Student: The target is an ACB domain-containing protein from leotiomyceta, with this sequence: MPAQQSAEFKKAAEDSRKLKAKPTDNELLELYGLFKQGTQDPPFEQSKAPGMFELKEKAKRGAWEKVHKEGVTAANAQKKYVALVESLKKKYGHN

The starting antibody Fv, numbered sequentially along each chain, is: VH: QITLKESGPTLVKPTQTLTLTCTFSGFSLTTYLISISWIRQPPGKALEWLASISWDDEKDYNPSLKSRLTVTKDTSKNQVVLTMTNMDPVDTATYYCARAKYFTLDYWGQGTLVTVSS VL: DIQMTQSPSSLSTSVGDRVTITCRASQDIKDNLAWYQQKPGKAPKLLIYDADDLKSGVASRFSGSGSGTDFTFTISSLQPEDVATYFCQQDHVYPLTFGQGTKLEIK

Computed backbone of the complex, before any changes:
Amino acid sequence: MPAQQSAEFKKAAEDSRKLKAKPTDNELLELYGLFKQGTQDPPFEQSKAPGMFELKEKAKRGAWEKVHKEGVTAANAQKKYVALVESLKKKYGHN
Amino acid sequence: QITLKESGPTLVKPTQTLTLTCTFSGFSLTTYLISISWIRQPPGKALEWLASISWDDEKDYNPSLKSRLTVTKDTSKNQVVLTMTNMDPVDTATYYCARAKYFTLDYWGQGTLVTVSS
Amino acid sequence: DIQMTQSPSSLSTSVGDRVTITCRASQDIKDNLAWYQQKPGKAPKLLIYDADDLKSGVASRFSGSGSGTDFTFTISSLQPEDVATYFCQQDHVYPLTFGQGTKLEIK
Repeated sequence: MPAQQSAEFKKAAEDSRKLKAKPTDNELLELYGLFKQGTQDPPFEQSKAPGMFELKEKAKRGAWEKVHKEGVTAANAQKKYVALVESLKKKYGHN
Repeated sequence: QITLKESGPTLVKPTQTLTLTCTFSGFSLTTYLISISWIRQPPGKALEWLASISWDDEKDYNPSLKSRLTVTKDTSKNQVVLTMTNMDPVDTATYYCARAKYFTLDYWGQGTLVTVSS
Repeated sequence: DIQMTQSPSSLSTSVGDRVTITCRASQDIKDNLAWYQQKPGKAPKLLIYDADDLKSGVASRFSGSGSGTDFTFTISSLQPEDVATYFCQQDHVYPLTFGQGTKLEIK
């Protein structure tokens, strides 16, 4: 079942799309993994793996898998996501 | 400044093995999501991807050529080596090495023309 | 393997004109498409990645659009220095595959 999303998490997701410059690929992958773990829609164990040959989709799933296997809960993933977005807002600027 | 340069023989006889070295600077092949790809272009024809070697030692080969290709790296020397066996005149092409960042080939070497002829 | 088909194979037009080149993938590649410029005797130069993202330092007259199987590359106002061959390339799956190229000339 999807995790309940905090107000801070919802705002961070909105803010992440309003950065003045594009984050690095590593930063985007980290955002992705935390977002997927934070939303649980679906949970990692119920998710469909990308096709074995899909290069970027495999990298994205790997970023999510790392967060999941570290035992990060949905609530803690949301907190980490918020913190990362705040860091990116300082680094790149935000409207 | 990111640069890559291909080196090796420019003339190879049929059946011989081609060995090309890519020497690069301005980045490290140990950096996450960085890889080196080899691509060739026969005169007047489309580019053809040959092989890639990644920061985590994953090696990937074009299936149509896989039995003939080997790619290796020496990260301390900033070098990648491509070996292609059993060369044939149809393999005459300009050979490029390129950096891939998150699978996008963003910097290319100047290329080296390899002619396969008796 | 994913086949990339470009159209047209060649194009001759005037300085200042809008140029449109299309690229079709034989199967869904999402937005995993790059566009390159190649001048005679030179290596390809990356212009656009992820279908519509302009590489840093590339002139704003170049743009890309599309997703799935149909992609478009546009030069909004052709300049003399844009004479080159343009290629699309998918980075969705290995093997990486390239379009056959579009040779762009000025009348």

Tutor: Every structure and binding effect here is computed rather than measured.

Student: What does heavy-chain D60N with light-chain D91N/Y94V do?

Tutor: Asp60 has no steady contact, Asp91 forms a salt bridge with target Lys56, and Tyr94 rests on target Leu55. The modelled interface improves, making this the working design. Both asparagines only graze the target, but Val94 meets target Phe53 and Leu55 and forms a backbone hydrogen bond with Phe53. Its smaller size may let the loop settle closer, though the mutations share the credit.

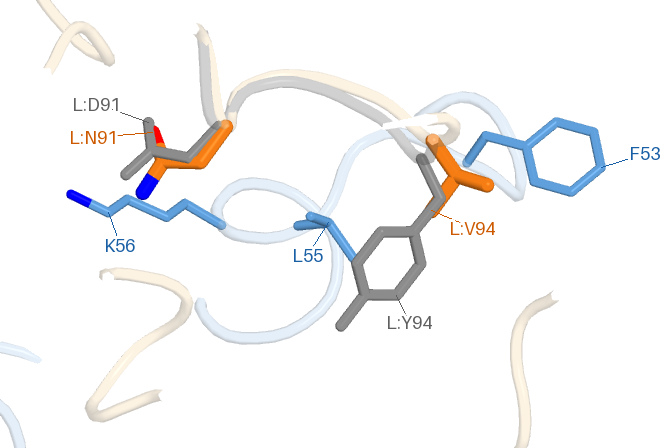
Light-chain Y94V/D91N near target Phe53, Leu55 and Lys56, with old side chains gray, new ones orange and target residues blue. In every panel, a dashed line is a polar contact in that particular model; the text follows the consensus of the predictions, so the two can differ.

Student: And heavy-chain Y32M/Y102F?

Tutor: Tyr32 lies against target Asn26 and Leu29, and Tyr102 against target Asp25, Leu29 and Lys56. Computed binding goes down. Phe102 keeps those contacts and adds target Ala59, while Met32 merely brushes Asn26. Lost ring packing or a missing hydroxyl could be responsible.

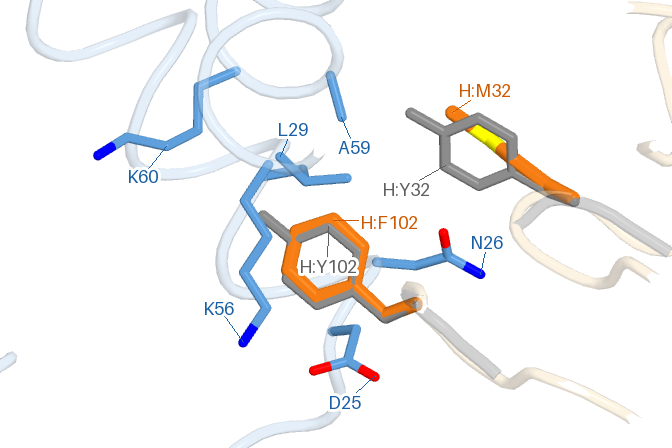
Heavy-chain Y32M/Y102F near target Asp25, Asn26, Leu29 and Lys56.

Student: What about light-chain D50E/N91W?

Tutor: Asp50 bridges target Lys22 and Lys56, while Asn91 skims target Leu55 and Lys56. The mutant is far less likely to bind, by the model. No reliable bound arrangement emerges, so contacts cannot explain why.

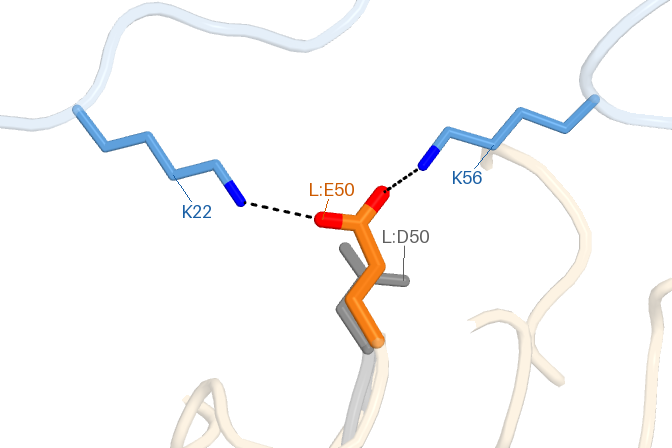
Light-chain D50E with target Lys22 and Lys56.

Student: How does heavy-chain D56E/K101E fare?

Tutor: Asp56 has no lasting contact, and Lys101 just reaches target Asp25. The pair is predicted to stabilize the complex and joins the working design. Glu56 stays clear of the target, while Glu101 presses against Asp25 despite their like charges. These contacts do not explain the gain.

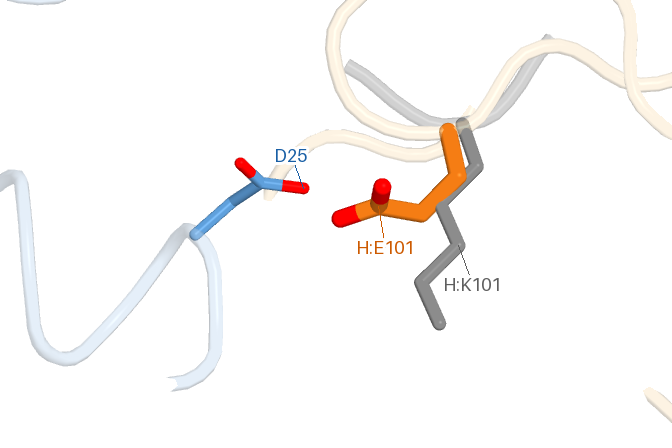
Heavy-chain K101E beside target Asp25.

Student: What happens with heavy-chain F103L and light-chain D53I?

Tutor: Phe103 covers target Leu55 and Lys56, and Asp53 pairs with target Lys22. The modelled interface deteriorates sharply. Leu103 keeps the same neighbors, but Ile53 touches Lys22 without a salt bridge, and light-chain His92 loses its backbone hydrogen bond to Leu55. Aliphatic side chains seem poor substitutes for the ring, the charge, or both.

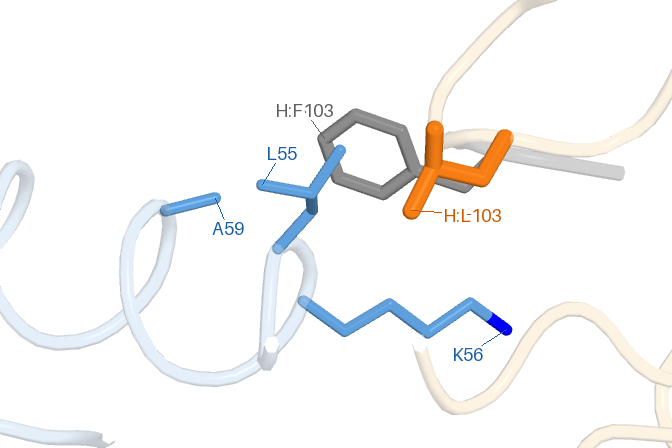
Heavy-chain F103L with target Leu55, Lys56 and Ala59.

Student: And heavy-chain F103T with light-chain D50Y?

Tutor: Phe103 sits on target Leu55 and Lys56, while Asp50 pairs with target Lys22 and Lys56. This is expected to be a much weaker binder. Thr103 retains only Leu55. Tyr50 touches Lys56 and hydrogen-bonds to target Asp25, but cannot form salt bridges. Light-chain Asp31 picks up Lys56, while light-chain Lys30 releases target Glu57. Reduced packing and disrupted charge pairing probably both contribute.

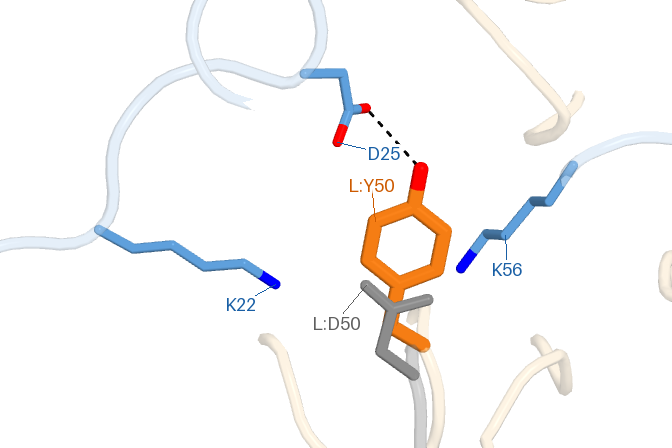
Light-chain D50Y near target Lys22, Asp25 and Lys56.

Student: What of heavy-chain Y102W with light-chain L96G?

Tutor: Tyr102 spans target Asp25, Leu29 and Lys56, and Leu96 grazes target Leu55. The mutations are predicted to destabilize the complex. Trp102 additionally reaches target Ala59 and Lys60, but Gly96 has no steady contact and light-chain His92 loses its bond to Leu55. A gap left by glycine may outweigh the larger ring's reach.

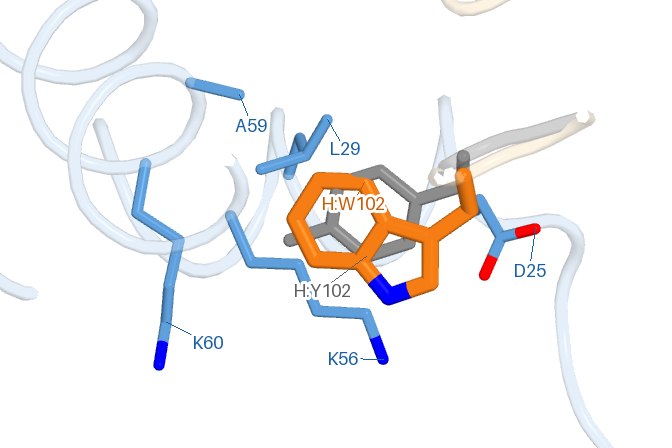
Heavy-chain Y102W among target Asp25, Leu29, Lys56, Ala59 and Lys60.

Student: And heavy-chain Y102K with light-chain L96Y?

Tutor: Again, Tyr102 starts against target Asp25, Leu29 and Lys56, with Leu96 near target Leu55. Computed binding goes down steeply. The antibody cannot be placed with confidence, so repulsion between the new lysine and target Lys56 is only a guess.

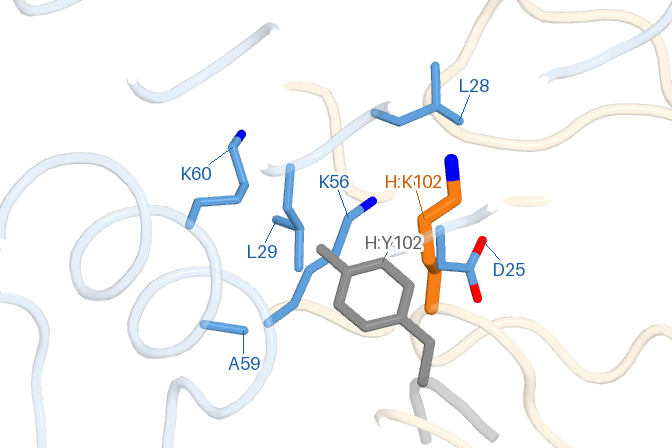
Heavy-chain Y102K with target Asp25, Leu29 and Lys56.

Student: How about heavy-chain E101N with light-chain N91W?

Tutor: Glu101 leans on target Asp25, and Asn91 lightly touches target Leu55 and Lys56. By the model, this mutant is much less likely to bind. Asn101 loses contact. Trp91 lies against Lys56, which parts from heavy-chain Phe103 and light-chain Asp50 and pairs with light-chain Asp31. Both N91W mutants fare badly, suggesting that the bulky ring displaces this lysine.

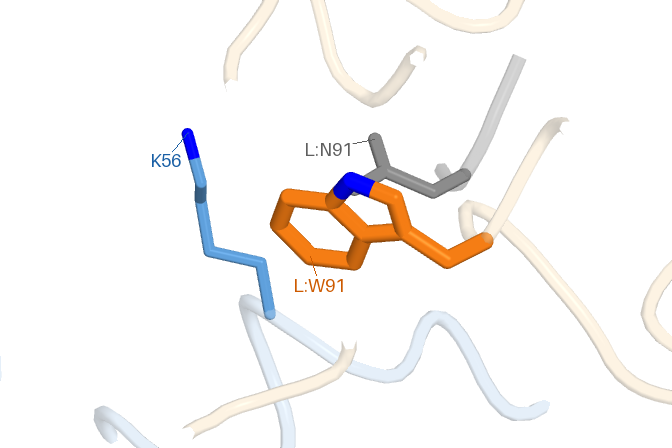
Light-chain N91W beside target Lys56.

Student: What does heavy-chain Y102E/F103N do?

Tutor: Together these rings cover target Asp25, Leu29, Leu55 and Lys56. Replacing them is predicted to destabilize the complex severely. There is no trustworthy structure to inspect, but smaller polar side chains would plausibly forfeit hydrophobic packing.

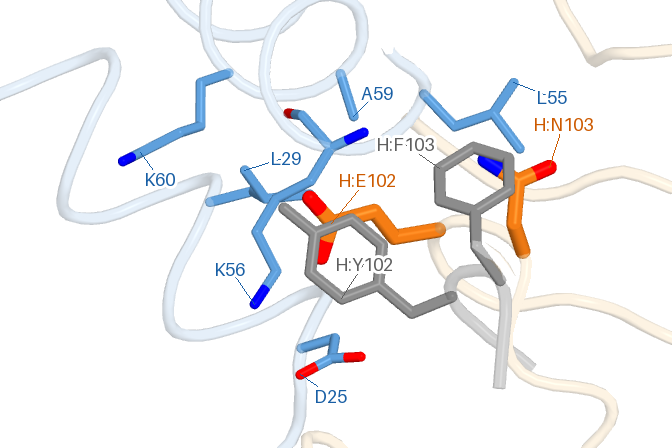
Heavy-chain Y102E/F103N with target Asp25, Leu29, Leu55 and Lys56.

Student: And heavy-chain N60L with light-chain K30R/V93W?

Tutor: Asn60 brushes target Phe53 and Leu55, Lys30 pairs with target Glu57, and Val93 contacts target Phe53 and Glu54. The modelled interface deteriorates. Leu60 only skims Leu55, and Trp93 keeps Glu54 but loses Phe53. Arg30 preserves the salt bridge while approaching target Lys60. That repulsion or the lost Phe53 contact may be the cost.

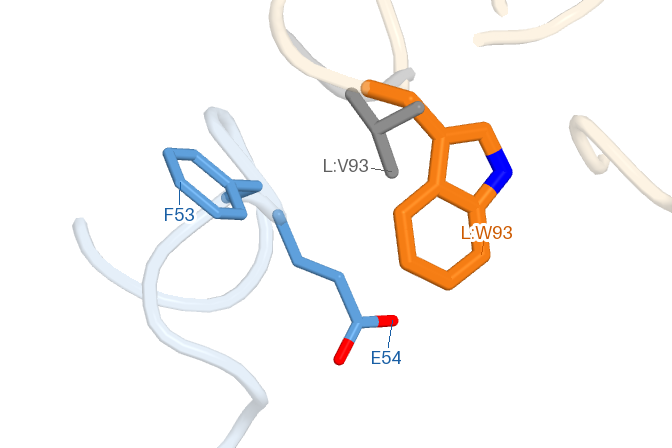
Light-chain V93W near target Phe53 and Glu54.

Student: What about heavy-chain S54D with light-chain L96F?

Tutor: Ser54 has no steady contact, and Leu96 hardly reaches target Leu55. Computed binding goes up, and both mutations enter the working design. Asp54 remains out of contact, while Phe96 and heavy-chain Asn60 now pack against Leu55. Enclosing that leucine more fully probably outweighs the loss of its backbone bond to light-chain His92, although Phe96 is not tested alone.

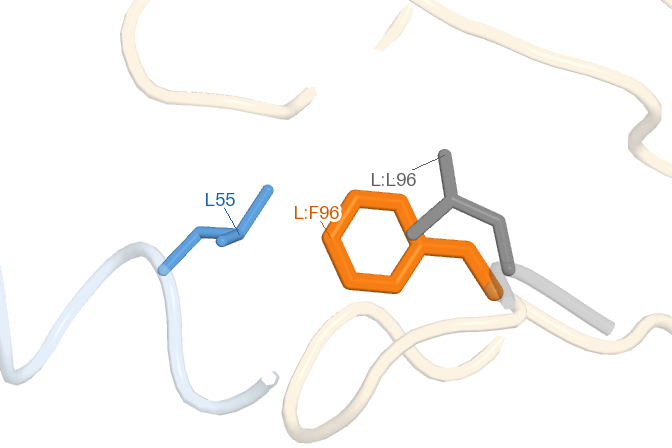
Light-chain L96F beside target Leu55.

Student: How does heavy-chain L33F/E101D turn out?

Tutor: Leu33 contacts target Asp25 and Leu29, and Glu101 also rests on Asp25. A far weaker binder is expected. Phe33 shifts to target Asn26, Leu29 and Ala59, and heavy-chain Tyr32 loses Leu29. Asp101 stays near Asp25 without packing against it. The ring may crowd its neighbor, while the shorter acid keeps only the repulsion.

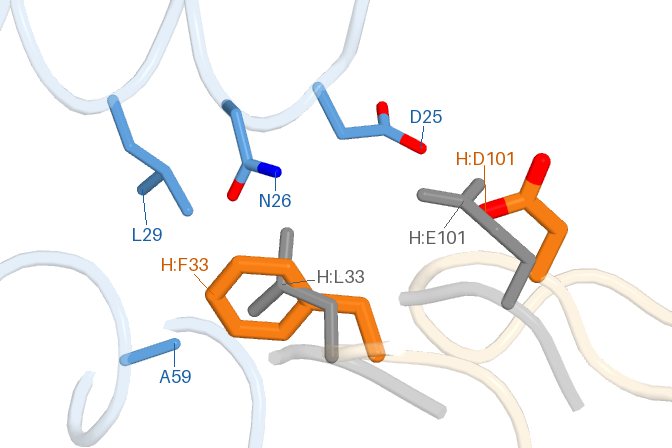
Heavy-chain L33F/E101D near target Asp25, Asn26, Leu29 and Ala59.

Student: And heavy-chain Y102F with light-chain D53K?

Tutor: Besides its usual packing, Tyr102 now hydrogen-bonds to the backbone of target Lys56, and Asp53 pairs with target Lys22. The model makes this mutant less likely to bind. Phe102 still packs but lacks that hydrogen bond. Lys53 touches Lys22, which loses its salt bridges, including the one to light-chain Asp50. Either the missing hydroxyl or the reversed charge could account for the drop.

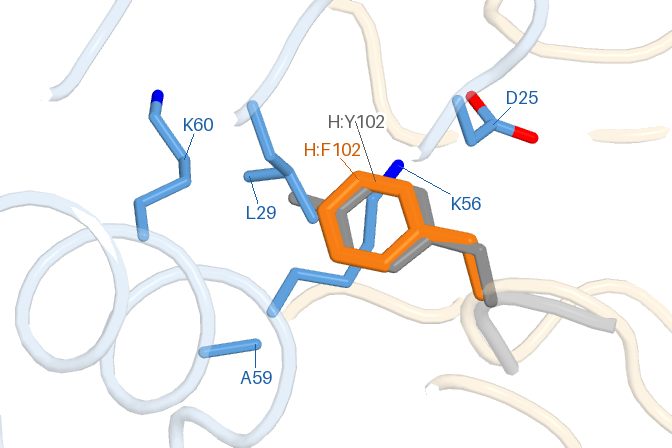
Heavy-chain Y102F with target Asp25, Leu29, Lys56 and Lys60.

Student: What follows from heavy-chain N60D with light-chain K55R/V94Y?

Tutor: Asn60 and Val94 contact target Leu55, Val94 also holds target Phe53, and Lys55 has no steady partner. Computed binding goes down. Asp60 and Arg55 make no lasting contact, and Tyr94 keeps only Leu55. Light-chain His92 regains its backbone bond, apparently too little compensation for losing the packing and hydrogen bond at Phe53.

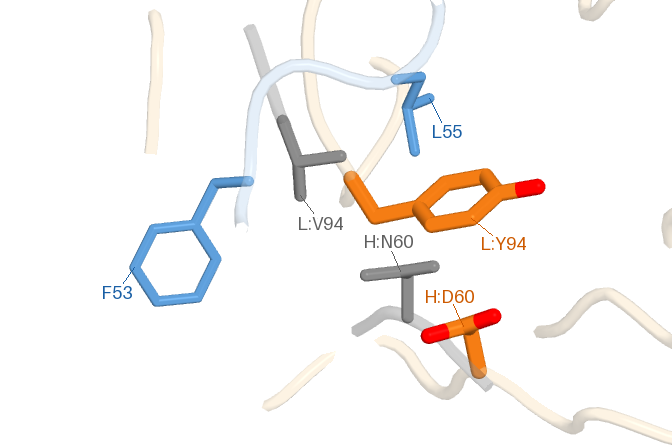
Light-chain V94Y and heavy-chain N60D near target Phe53 and Leu55.

Student: What about light-chain Y49A/D50E/V93Y?

Tutor: Framework Tyr49 grazes target Lys22, Asp50 bridges target Lys22 and Lys56, and Val93 touches target Phe53. Computed binding is essentially unchanged, so the working design stays. Ala49 loses contact, Tyr93 moves to target Glu54, and Glu50 preserves the salt bridges. Either acid seems acceptable, which points toward N91W as the trouble in D50E/N91W.

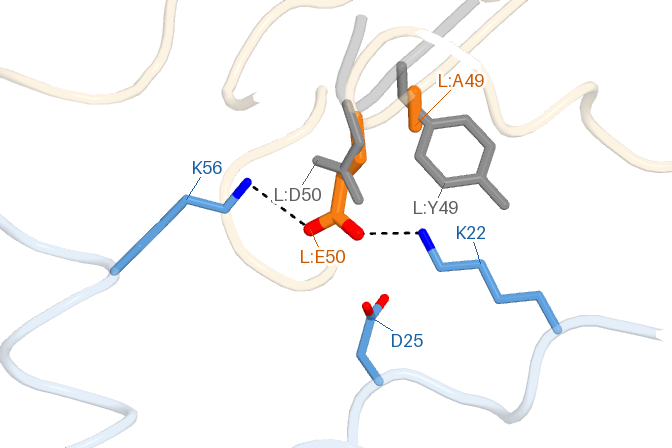
Light-chain Y49A/D50E with target Lys22, Asp25 and Lys56.

Student: And heavy-chain Y102L with light-chain K30L/H92D?

Tutor: Tyr102 holds target Asp25, Leu29 and Lys56, Lys30 pairs with target Glu57, and His92 skims target Phe53 through Leu55. The modelled interface deteriorates greatly. Leu102 loses Leu29 and the hydrogen bond, Leu30 scarcely reaches Glu57, and Asp92 remains peripheral. The missing ring and salt bridge are the likeliest causes.

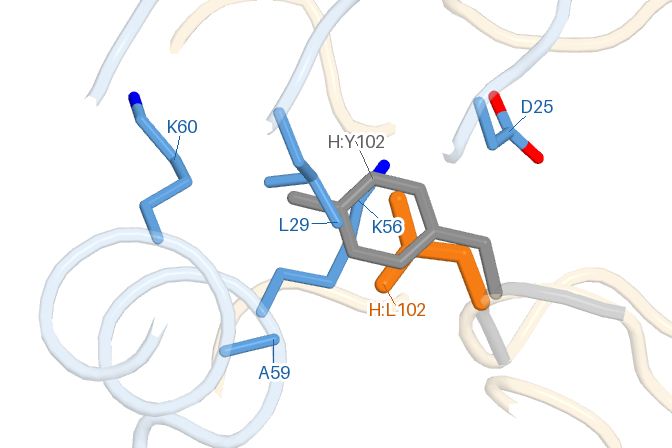
Heavy-chain Y102L near target Asp25, Leu29 and Lys56.

Student: Which design comes out best overall?

Tutor: The one carrying heavy-chain S54D/D56E/D60N/K101E and light-chain D91N/Y94V/L96F, which is expected to be a much stronger binder than the starting antibody: VH: QITLKESGPTLVKPTQTLTLTCTFSGFSLTTYLISISWIRQPPGKALEWLASIDWEDEKNYNPSLKSRLTVTKDTSKNQVVLTMTNMDPVDTATYYCARAEYFTLDYWGQGTLVTVSS VL: DIQMTQSPSSLSTSVGDRVTITCRASQDIKDNLAWYQQKPGKAPKLLIYDADDLKSGVASRFSGSGSGTDFTFTISSLQPEDVATYFCQQNHVVPFTFGQGTKLEIK

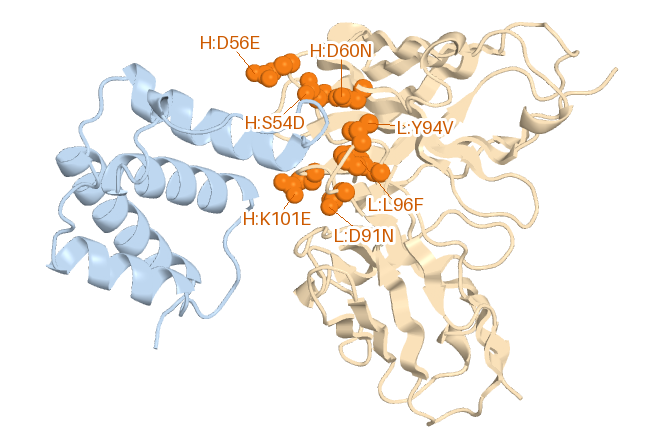
The final complex, with the target pale blue, the binder pale orange and side chains that differ from the start as orange spheres.

Student: So what does this target want from a binder?

Tutor: The predictions favor aromatic rings in the third heavy-chain loop, with Tyr102 and Phe103 covering target Leu29, Leu55 and Lys56, and heavy-chain Tyr32 and Leu33 supporting them around Leu29. Near target Phe53 and Leu55, they favor a compact light-chain Val94 that permits a backbone hydrogen bond, alongside light-chain Phe96 and a neutral heavy-chain Asn60. They also favor complementary charges: acids at light-chain 50 and 53 for target Lys22, the former also reaching Lys56, and light-chain Lys30 for target Glu57.

Because the mutations come in groups, each preference is an inference. The predictions argue against non-aromatic residues at heavy-chain 102 and 103, bulky rings at heavy-chain 33 or light-chain 91, glycine at light-chain 96, and removing the acids that face the target's lysines.